The target was a xylose isomerase-like TIM barrel domain-containing protein from Bacillus sp. UMB0893.

Target sequence: MYGLFTAQNQNWFEDIVRPLNLPLAYDISHAFISFKGDNRLLLEQIEKLDSYIQYFHVVDSKGQQHDGLQLGTGKINWEPILPFLMNRPYIYEINLKDITAAVEMYESHLYLLHLSKHTYF

Starting minibinder sequence: QELMPVVETVRKKDGGEELRPRLYVFNPEQEELAEKIARLSKSRAEPDSEKAKEAYAVMERLFRELAAQ

Folding the sequences together gives this model.
């Protein structure tokens, strides 16, 4: 299995990922929490790891813990992240109260589509 | 982009199973990769097929509406 990785160790990239050219699964909310809710540090890491990331896990957070929030209800700034999502697979992992109530995933995807239409990439 | 609903099965500590819905989004040329990721995410235990069928039916209906937009 290739490495699933959050960015708490600043030497992890130079010591392991770059030398081994590791394919990564990048969990955006885990990374956001590890940066204590700092959107600038989150974006900088995504930019640094871009060529290594095979796919993303997508869920929102307020930056303190894994809340599993639908997109737009946490504090992640999704707009600058969109260009990185559009060229590879990504997976919504929202905590649902009930398996039959998948509305939060539906609304999260509408949220991203709305951002992409108004961002004009 | 294409939308692929997937129901994952996770074995709980008490030996029960939890169904976790996911929505995969990918470009058409990435379908093989997306399907490989979905296969690798499955747990050892197979889900209850009746519950899984119900979950997929709900998700398919909701996400068909999304894909029509």
């Amino acid at each position: 299995m290739y490495g699933l990785f959050t960015a708490q160790n600043q030497n992890w990239f130079e010591d392991i990922v770059r030398p081994l050219n590791l394919p990564l699964a990048y969990d955006i909310s885990h990374a956001f929490i590890s940066f204590k809710g700092d959107n600038r540090l989150l974006l900088e890491q995504i930019e640094k790891l871009d060529s290594y990331i095979q796919y993303f896990h997508v869920v929102d957070s307020k930056g303190q813990q894994h809340d599993g929030l639908q997109l737009g209800t946490g504090k992640i700034n999704w707009e600058p992240i969109l260009p990185f999502l559009m060229n590879r697979p990504y997976i919504y992992e929202i905590n649902l109260k009930d398996i039959t109530a998948a509305v939060e995933m539906y609304e999260s995807h509408l949220y991203l589509l709305h951002l992409s239409k108004h961002t004009y990439f | 982009q294409e939308l692929m609903p997937v129901v994952e099965t996770v074995r709980k500590k008490d030996g029960g199973e939890e169904l976790r819905p996911r929505l995969y989004v990918f470009n058409p040329e990435q379908e093989e990769l997306a399907e490989k990721i979905a296969r690798l995410s499955k747990s050892r235990a197979e889900p209850d097929s009746e519950k899984a069928k119900e979950a997929y039916a709900v998700m398919e209906r909701l996400f068909r509406e999304l894909a029509a937009q």

All structures and binding effects described here were predicted by computer, and none is an experimental finding.

## Trial 1: L3F and L23V

Bearing L3F and L23V, the binder was predicted to bind much less strongly than the starting design, our first baseline. Binder Leu3 had rested against target His109, while Leu23, in the binder's second strand, had packed on target Tyr92 and paired with its backbone. The variant could not be placed reliably, so neither mutation could be singled out.

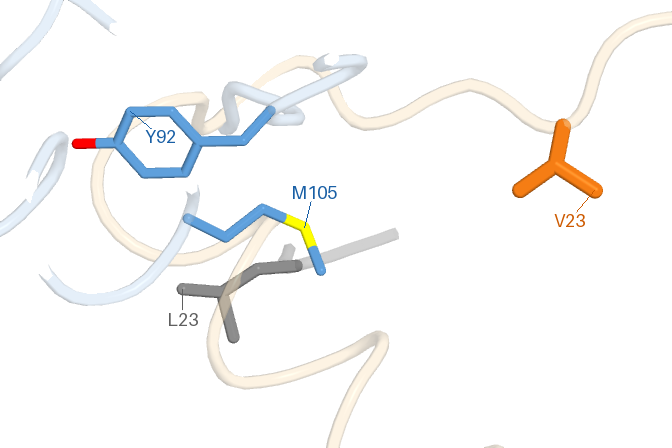
L23V near target Tyr92 and Met105, laid onto the earlier pose, with the old side chain gray, the new one orange and target residues blue. Dashes in these pictures mark polar contacts in a single prediction; the text goes by what most predictions agree on, which may be fewer bonds.

## Trial 2: L23Q

Versus the baseline, the L23Q variant was probably a far weaker binder. Its position on the target was uncertain. Glutamine can make the same backbone hydrogen bond as leucine, so the likely problem was a polar amide where a hydrophobic side chain had met target Tyr92. Together with the valine variant, this suggested that leucine's shape mattered too.

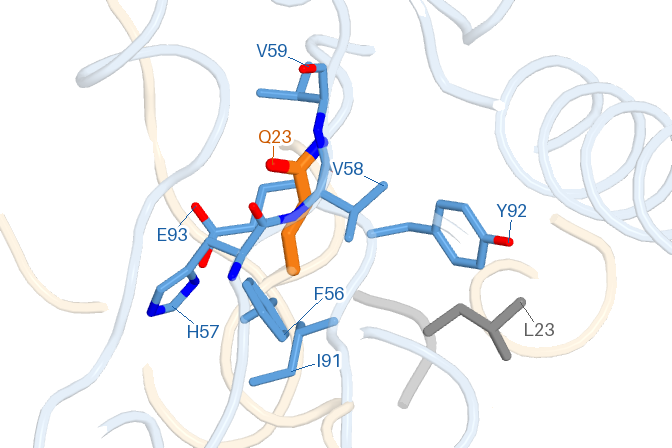
L23Q, laid onto the earlier pose, among target residues including Ile91, Tyr92 and Glu93.

## Trial 3: Q30P

Introducing Q30P gave much looser predicted binding. From a binder loop, Gln30 had hydrogen-bonded to the backbone of target Asn87 and lain against Arg88 and Pro89. No dependable complex emerged with proline, which has little reach and restricts its own backbone, and so may have pulled the loop off this patch.

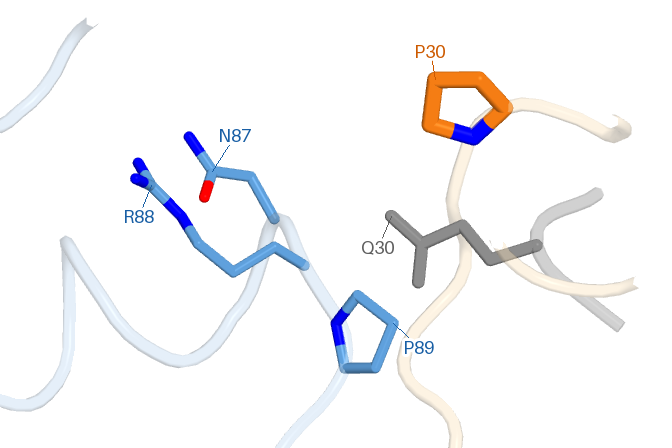
Q30P, laid onto the earlier pose, beside target Asn87, Arg88 and Pro89.

## Trial 4: L19F and P21V

L19F with P21V was predicted to leave the binder less able to bind. Binder Phe19 and Val21 made new backbone hydrogen bonds to target Leu96 and Ile94, respectively, and Val21 kept proline's contacts with Leu96 and Met105. Both positions, however, let go of target Ile99, and binder Val58 moved onto it from Thr100. Extra strand pairing apparently did not compensate for the rearranged packing. The starting design remained the baseline.

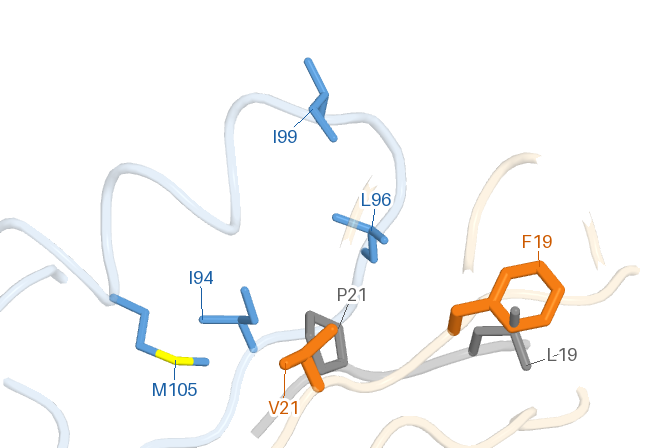
P21V and L19F with target Ile94, Leu96, Ile99 and Met105.

## Trial 5: Y24I and Q30F

With Y24I and Q30F, the binder was predicted to bind more strongly. Binder Ile24 packed on target Ile91, as tyrosine had. Phe30 gave up glutamine's hydrogen bond and lay across target Asn87, Arg88 and Pro89. Binder Leu33 also reached target Gln54, while binder Arg22 lost its salt bridge to target Glu93.

Isoleucine suits a strand, and a flat ring can cover a loop surface well, so either could have helped. Both were carried into the new baseline.

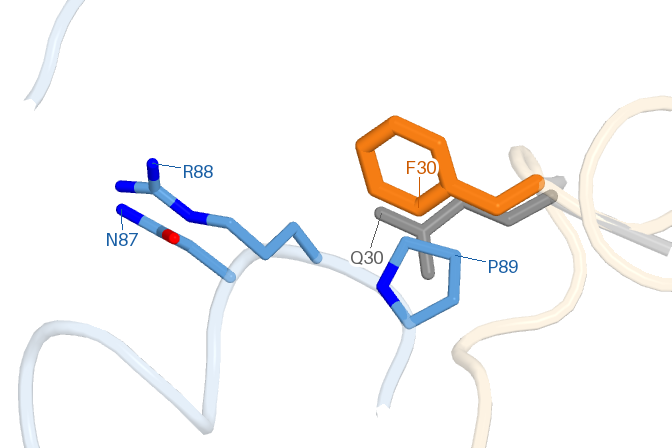
Q30F against target Asn87, Arg88 and Pro89.

## Trial 6: K12F and E35K

The K12F and E35K variant was probably as good a binder as the baseline. Position 12, in the binder's first strand, and position 35, in its first helix, had no lasting target contact before or after, which likely explained why such different chemistry mattered so little. Neither mutation was kept.

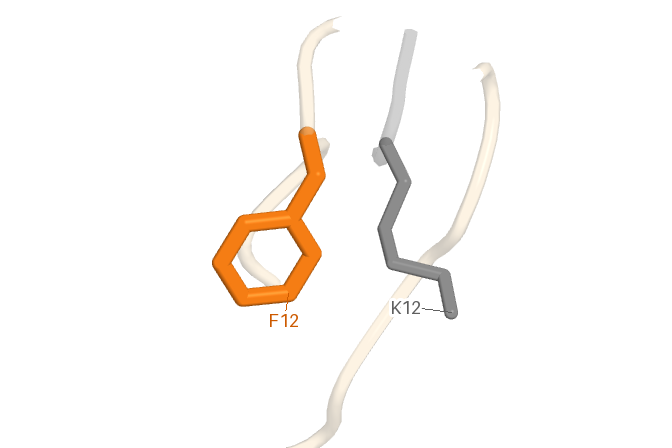
K12F, with no target residue near enough to be drawn.

## Trial 7: V25I

With V25I, predicted binding loosened. Binder Ile25 kept valine's backbone pairing with target Tyr90 and its packing on Tyr90 and Tyr92, but lost His109. Elsewhere, binder Leu19 left target Ile99 and binder Phe63 left target Met105, although binder Leu62 gained target Tyr106. This looked like a snug site where one added carbon disturbed the wider fit, and valine stayed.

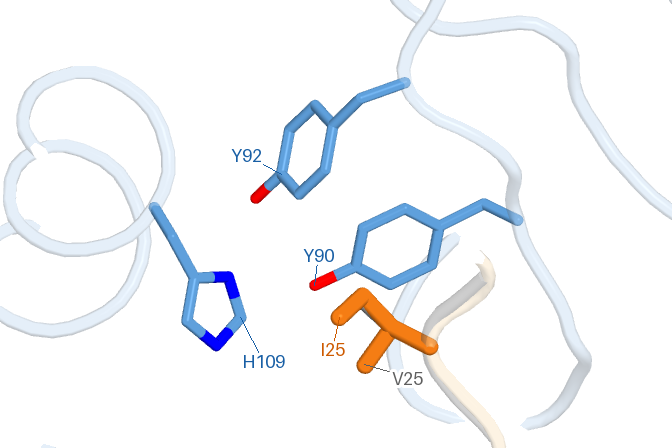
V25I beside target Tyr90, Tyr92 and His109.

## Trial 8: L40E

The L40E variant was expected to be just as able to bind as the baseline. Leucine and glutamate at this position in the binder's first helix both only grazed target Tyr55. A charge was presumably tolerable on the rim, where water could still reach it. The baseline did not change.

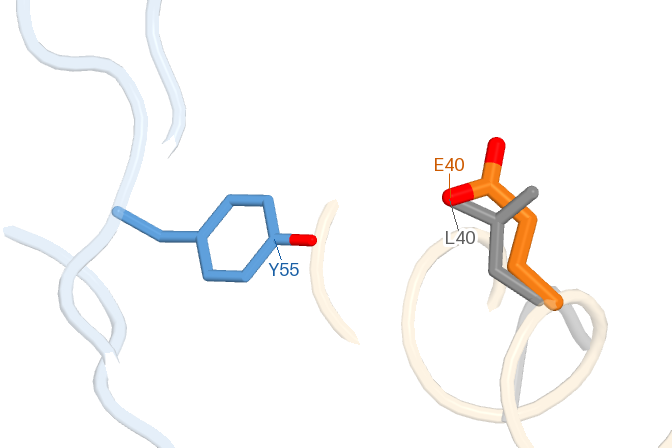
L40E near target Tyr55.

## Trial 9: R22Y, L33I and L62P

Bearing R22Y, L33I and L62P, the binder had much weaker predicted binding. Binder Arg22 had packed on target Ile91 and Glu93, Leu33 on Gln54 and Pro89, and Leu62 on Ala101. The variant had no trustworthy placement. Proline inside the binder's second helix was a natural suspect, since it breaks helical hydrogen bonding, but the other mutations could also have contributed.

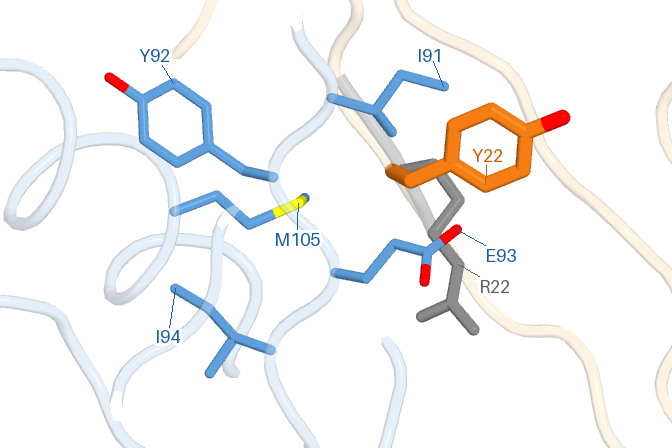
R22Y among target Ile91, Tyr92, Glu93, Ile94 and Met105.

## Trial 10: L19I, F26L and I37T

Against the baseline, the variant with L19I, F26L and I37T was probably far weaker. Binder Leu19 had touched target Ile99, Phe26 had covered Pro89, and Ile37 had met both Tyr55 and Pro89. How the variant sat was unclear, but shrinking two hydrophobic neighbors of target Pro89 at once may have stripped that patch of its cover.

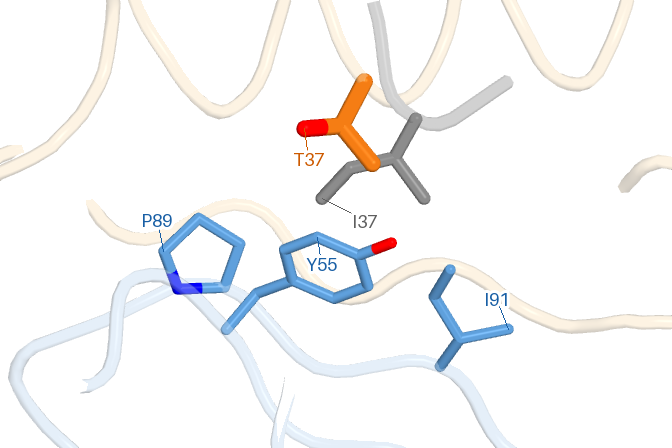
I37T near target Tyr55, Pro89 and Ile91.

## Trial 11: V6Y and S41E

Introducing V6Y and S41E loosened predicted binding greatly. Binder Tyr6 reached target Ile91, whereas valine had made no stable contact. Binder Glu41 packed on Ile91, which serine had only brushed, and hydrogen-bonded to target Tyr55 and His57. It also came close to the like-charged target Glu93, and binder Leu33 lost target Gln54. Repulsion, or crowding around Ile91, may have outweighed the new contacts.

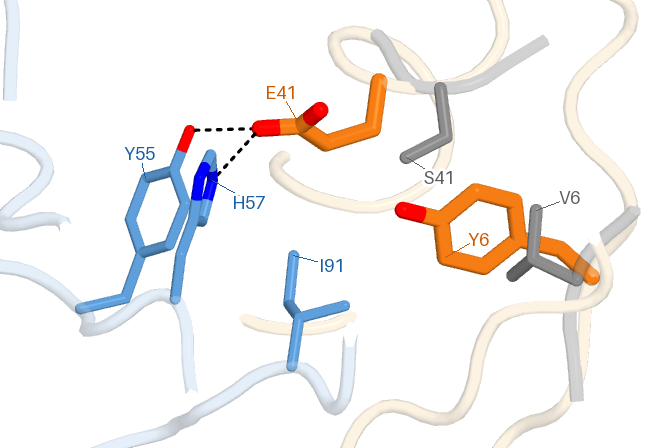
S41E and V6Y with target Tyr55, His57 and Ile91.

## Trial 12: I24Y, L33Q and E54D

I24Y, L33Q and E54D together were predicted to leave the binder far less able to bind. Binder Ile24 had packed on target Ile91, Leu33 on Gln54 and Pro89, and Glu54 on Thr100. The variant found no convincing pose. Tyr24 had been accommodated in the starting design, so I suspected the polar glutamine beside target Pro89, or aspartate, which suits a helix poorly, though neither was tested alone.

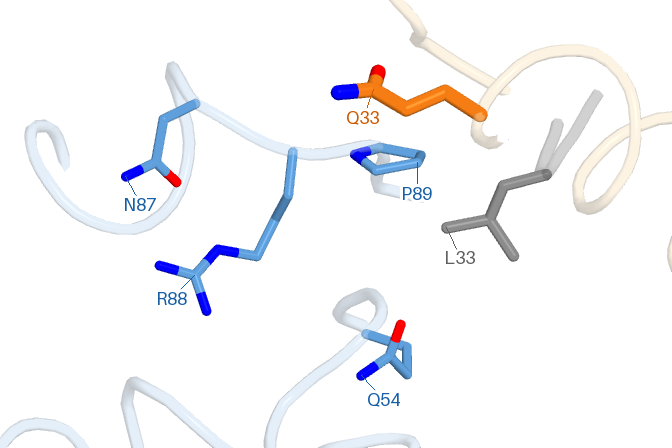
L33Q near target Gln54, Asn87, Arg88 and Pro89.

## Trial 13: I24K and L66E

With I24K and L66E, the binder was expected to bind much less strongly. Binder Ile24 had met target Ile91, and Leu66 had rested on the target helix at Tyr106, His109 and Leu110. The resulting complex was uncertain, but both mutations put a charge on a largely hydrophobic surface, where shedding water is costly. The baseline from trial 5 still stood.

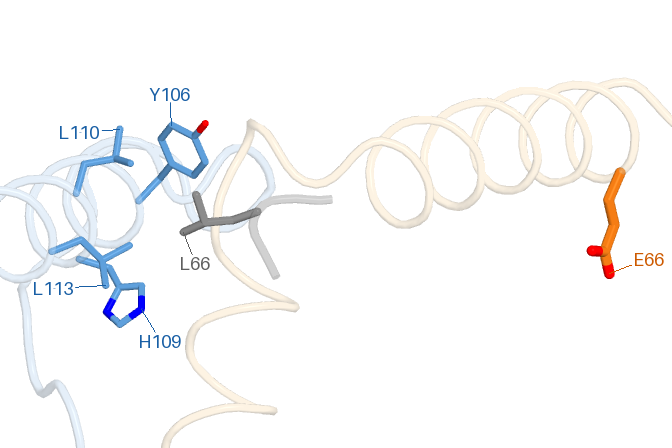
L66E, laid onto the earlier pose, facing target Tyr106, His109, Leu110 and Leu113.

## Trial 14: L40E, S41E and E54R

The variant with L40E, S41E and E54R probably bound about as well as the baseline. Binder Glu40 made no regular contact, and Glu41 merely skimmed target Tyr55. Binder Arg54 lost glutamate's contact with target Thr100, and binder Leu66 lost target His109.

Glu41 could therefore be tolerated, which suggested that the penalty in trial 11 came from Tyr6, or from where the glutamate sat in that variant. None of these mutations was adopted here.

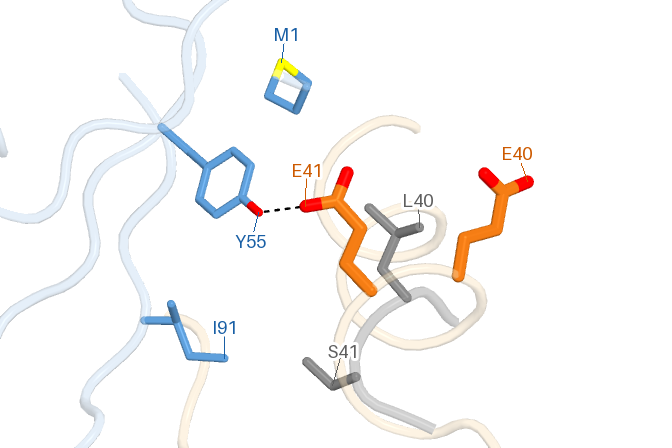
S41E and L40E near target Met1, Tyr55 and Ile91.

## Trial 15: L3F, L40E and L62R

Introducing L3F, L40E and L62R gave much tighter predicted binding. Binder Arg62, where leucine had simply touched target Ala101, hydrogen-bonded to that residue's backbone and packed on target Tyr106. Arginine is well built for this, with a long aliphatic stem and a tip that donates hydrogen bonds. Binder Phe3 kept leucine's contact with target His109, which also gained a hydrogen bond from binder Gln1 and packing from binder Phe63. Glu40 only brushed target Met1 and Tyr55.

Since L40E alone had been neutral, the gain probably came from Arg62, Phe3 or both. Phe3 being acceptable here also pointed to L23V as the trouble in trial 1. All three mutations entered the baseline.

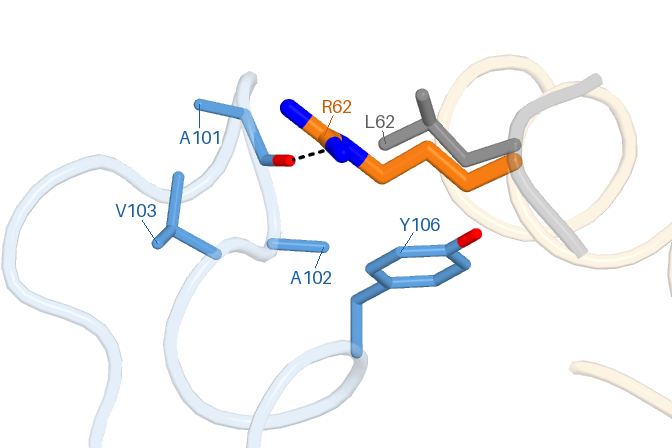
L62R with target Ala101, Ala102, Val103 and Tyr106.

## Trial 16: V58S

V58S was predicted to leave the binder better able to bind. Serine, in the binder's second helix, touched target Thr100 and Ala101 just as valine had, so the contacts did not explain the gain. A smaller, unbranched side chain may have let the helix settle more comfortably against this target loop. Ser58 was carried forward.

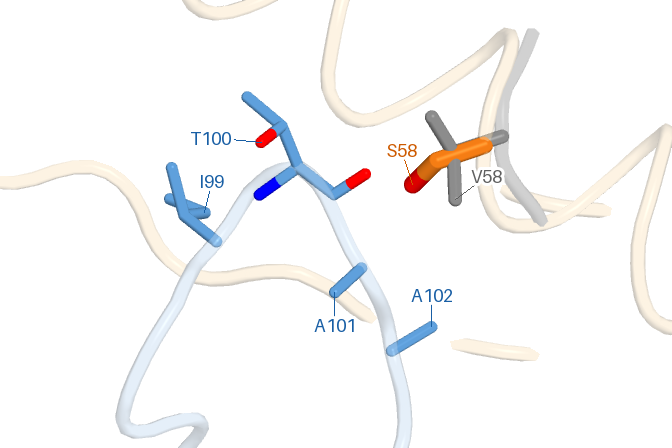
V58S beside target Ile99, Thr100, Ala101 and Ala102.

## Trial 17: P21K and S58I

Bearing P21K and S58I, the binder was predicted to bind far less strongly. Binder Lys21 retained proline's contacts with target Leu96 and Ile99 and added a hydrogen bond to the Ile99 backbone. Binder Ile58 kept target Thr100 but lost Ala101, while binder Leu19 left target Ile99 and binder Arg62 left target Tyr106. Bulk at position 58 may have wedged the helix away, consistent with serine outdoing valine, but losing the rigid proline could equally have mattered.

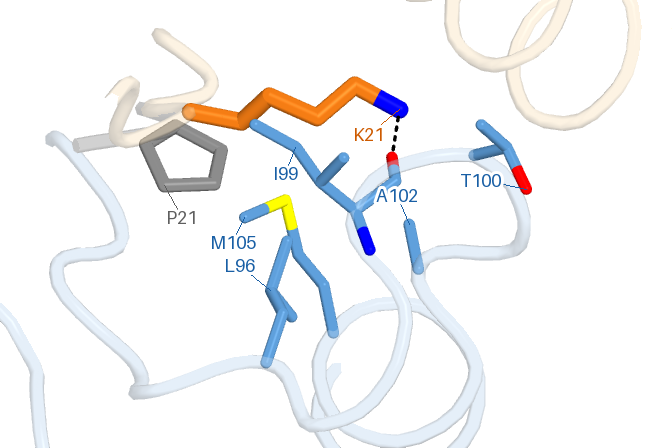
P21K near target Leu96, Ile99, Thr100, Ala102 and Met105.

## Trial 18: F3L, K51M and E54D

Versus the baseline, the variant with F3L, K51M and E54D was probably a much weaker binder. Binder Leu3 touched target Tyr106 as well as His109, Met51 lost lysine's contact with target Ile99, and Asp54 lost a marginal one with target Thr100.

The whole binder shifted, bringing its Val7, Pro21 and Leu23 onto target Ile99, Ala102 and Tyr106, respectively. This cost the hydrogen bond from binder Gln1 to target His109, the packing of binder Ser58 on target Thr100, and the salt bridge from binder Arg22 to target Glu93, which had re-formed in the baseline. No single mutation could be blamed.

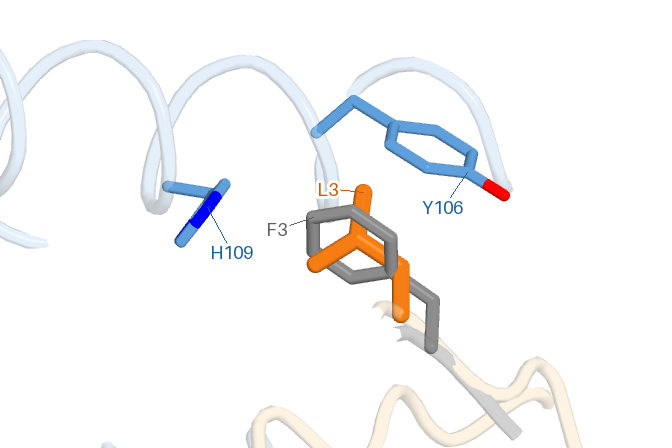
F3L with target Tyr106 and His109.

## The resulting design and the target's preferences

The best design came from trial 16 and carried L3F, Y24I, Q30F, L40E, V58S and L62R. It had a confidently modelled interface and was predicted to bind far better than the start.

Final sequence: QEFMPVVETVRKKDGGEELRPRLIVFNPEFEELAEKIARESKSRAEPDSEKAKEAYASMERRFRELAAQ

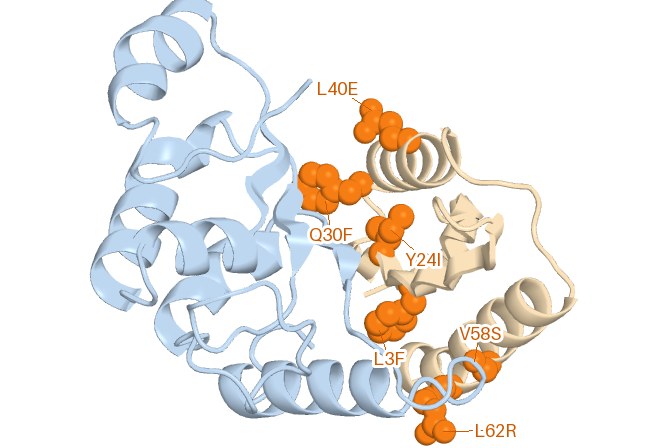
The whole final complex, with the target pale blue, the binder pale orange and the side chains that differ from the start as orange spheres.

The predictions favored a binder strand paired with the backbone of target Tyr90 and Tyr92, with closely fitted hydrophobic side chains: leucine at binder position 23, isoleucine at 24 and valine at 25. They also favored hydrophobic cover for target Pro89, from binder Phe26, Phe30 and Leu33, with Ile37 on target Tyr55.

At the target loop from Leu96 to Ala101, the preferred designs kept binder Leu19 and Pro21 on Ile99, a small residue at 58, and Arg62 bonded to the Ala101 backbone. The target helix bearing Met105, Tyr106 and His109 was best met by binder Phe3, Phe63 and Leu66, with Gln1 as a polar partner for His109. Many of these preferences rested on combined mutations and were correspondingly tentative.

The predictions argued against polar or charged side chains at binder positions 23, 24, 33 and 66, proline at 30 or 62, and extra bulk at 25 or 58. They tolerated charge at peripheral positions such as 35 and 40, and did not reward new hydrogen bonds that came at the expense of established packing.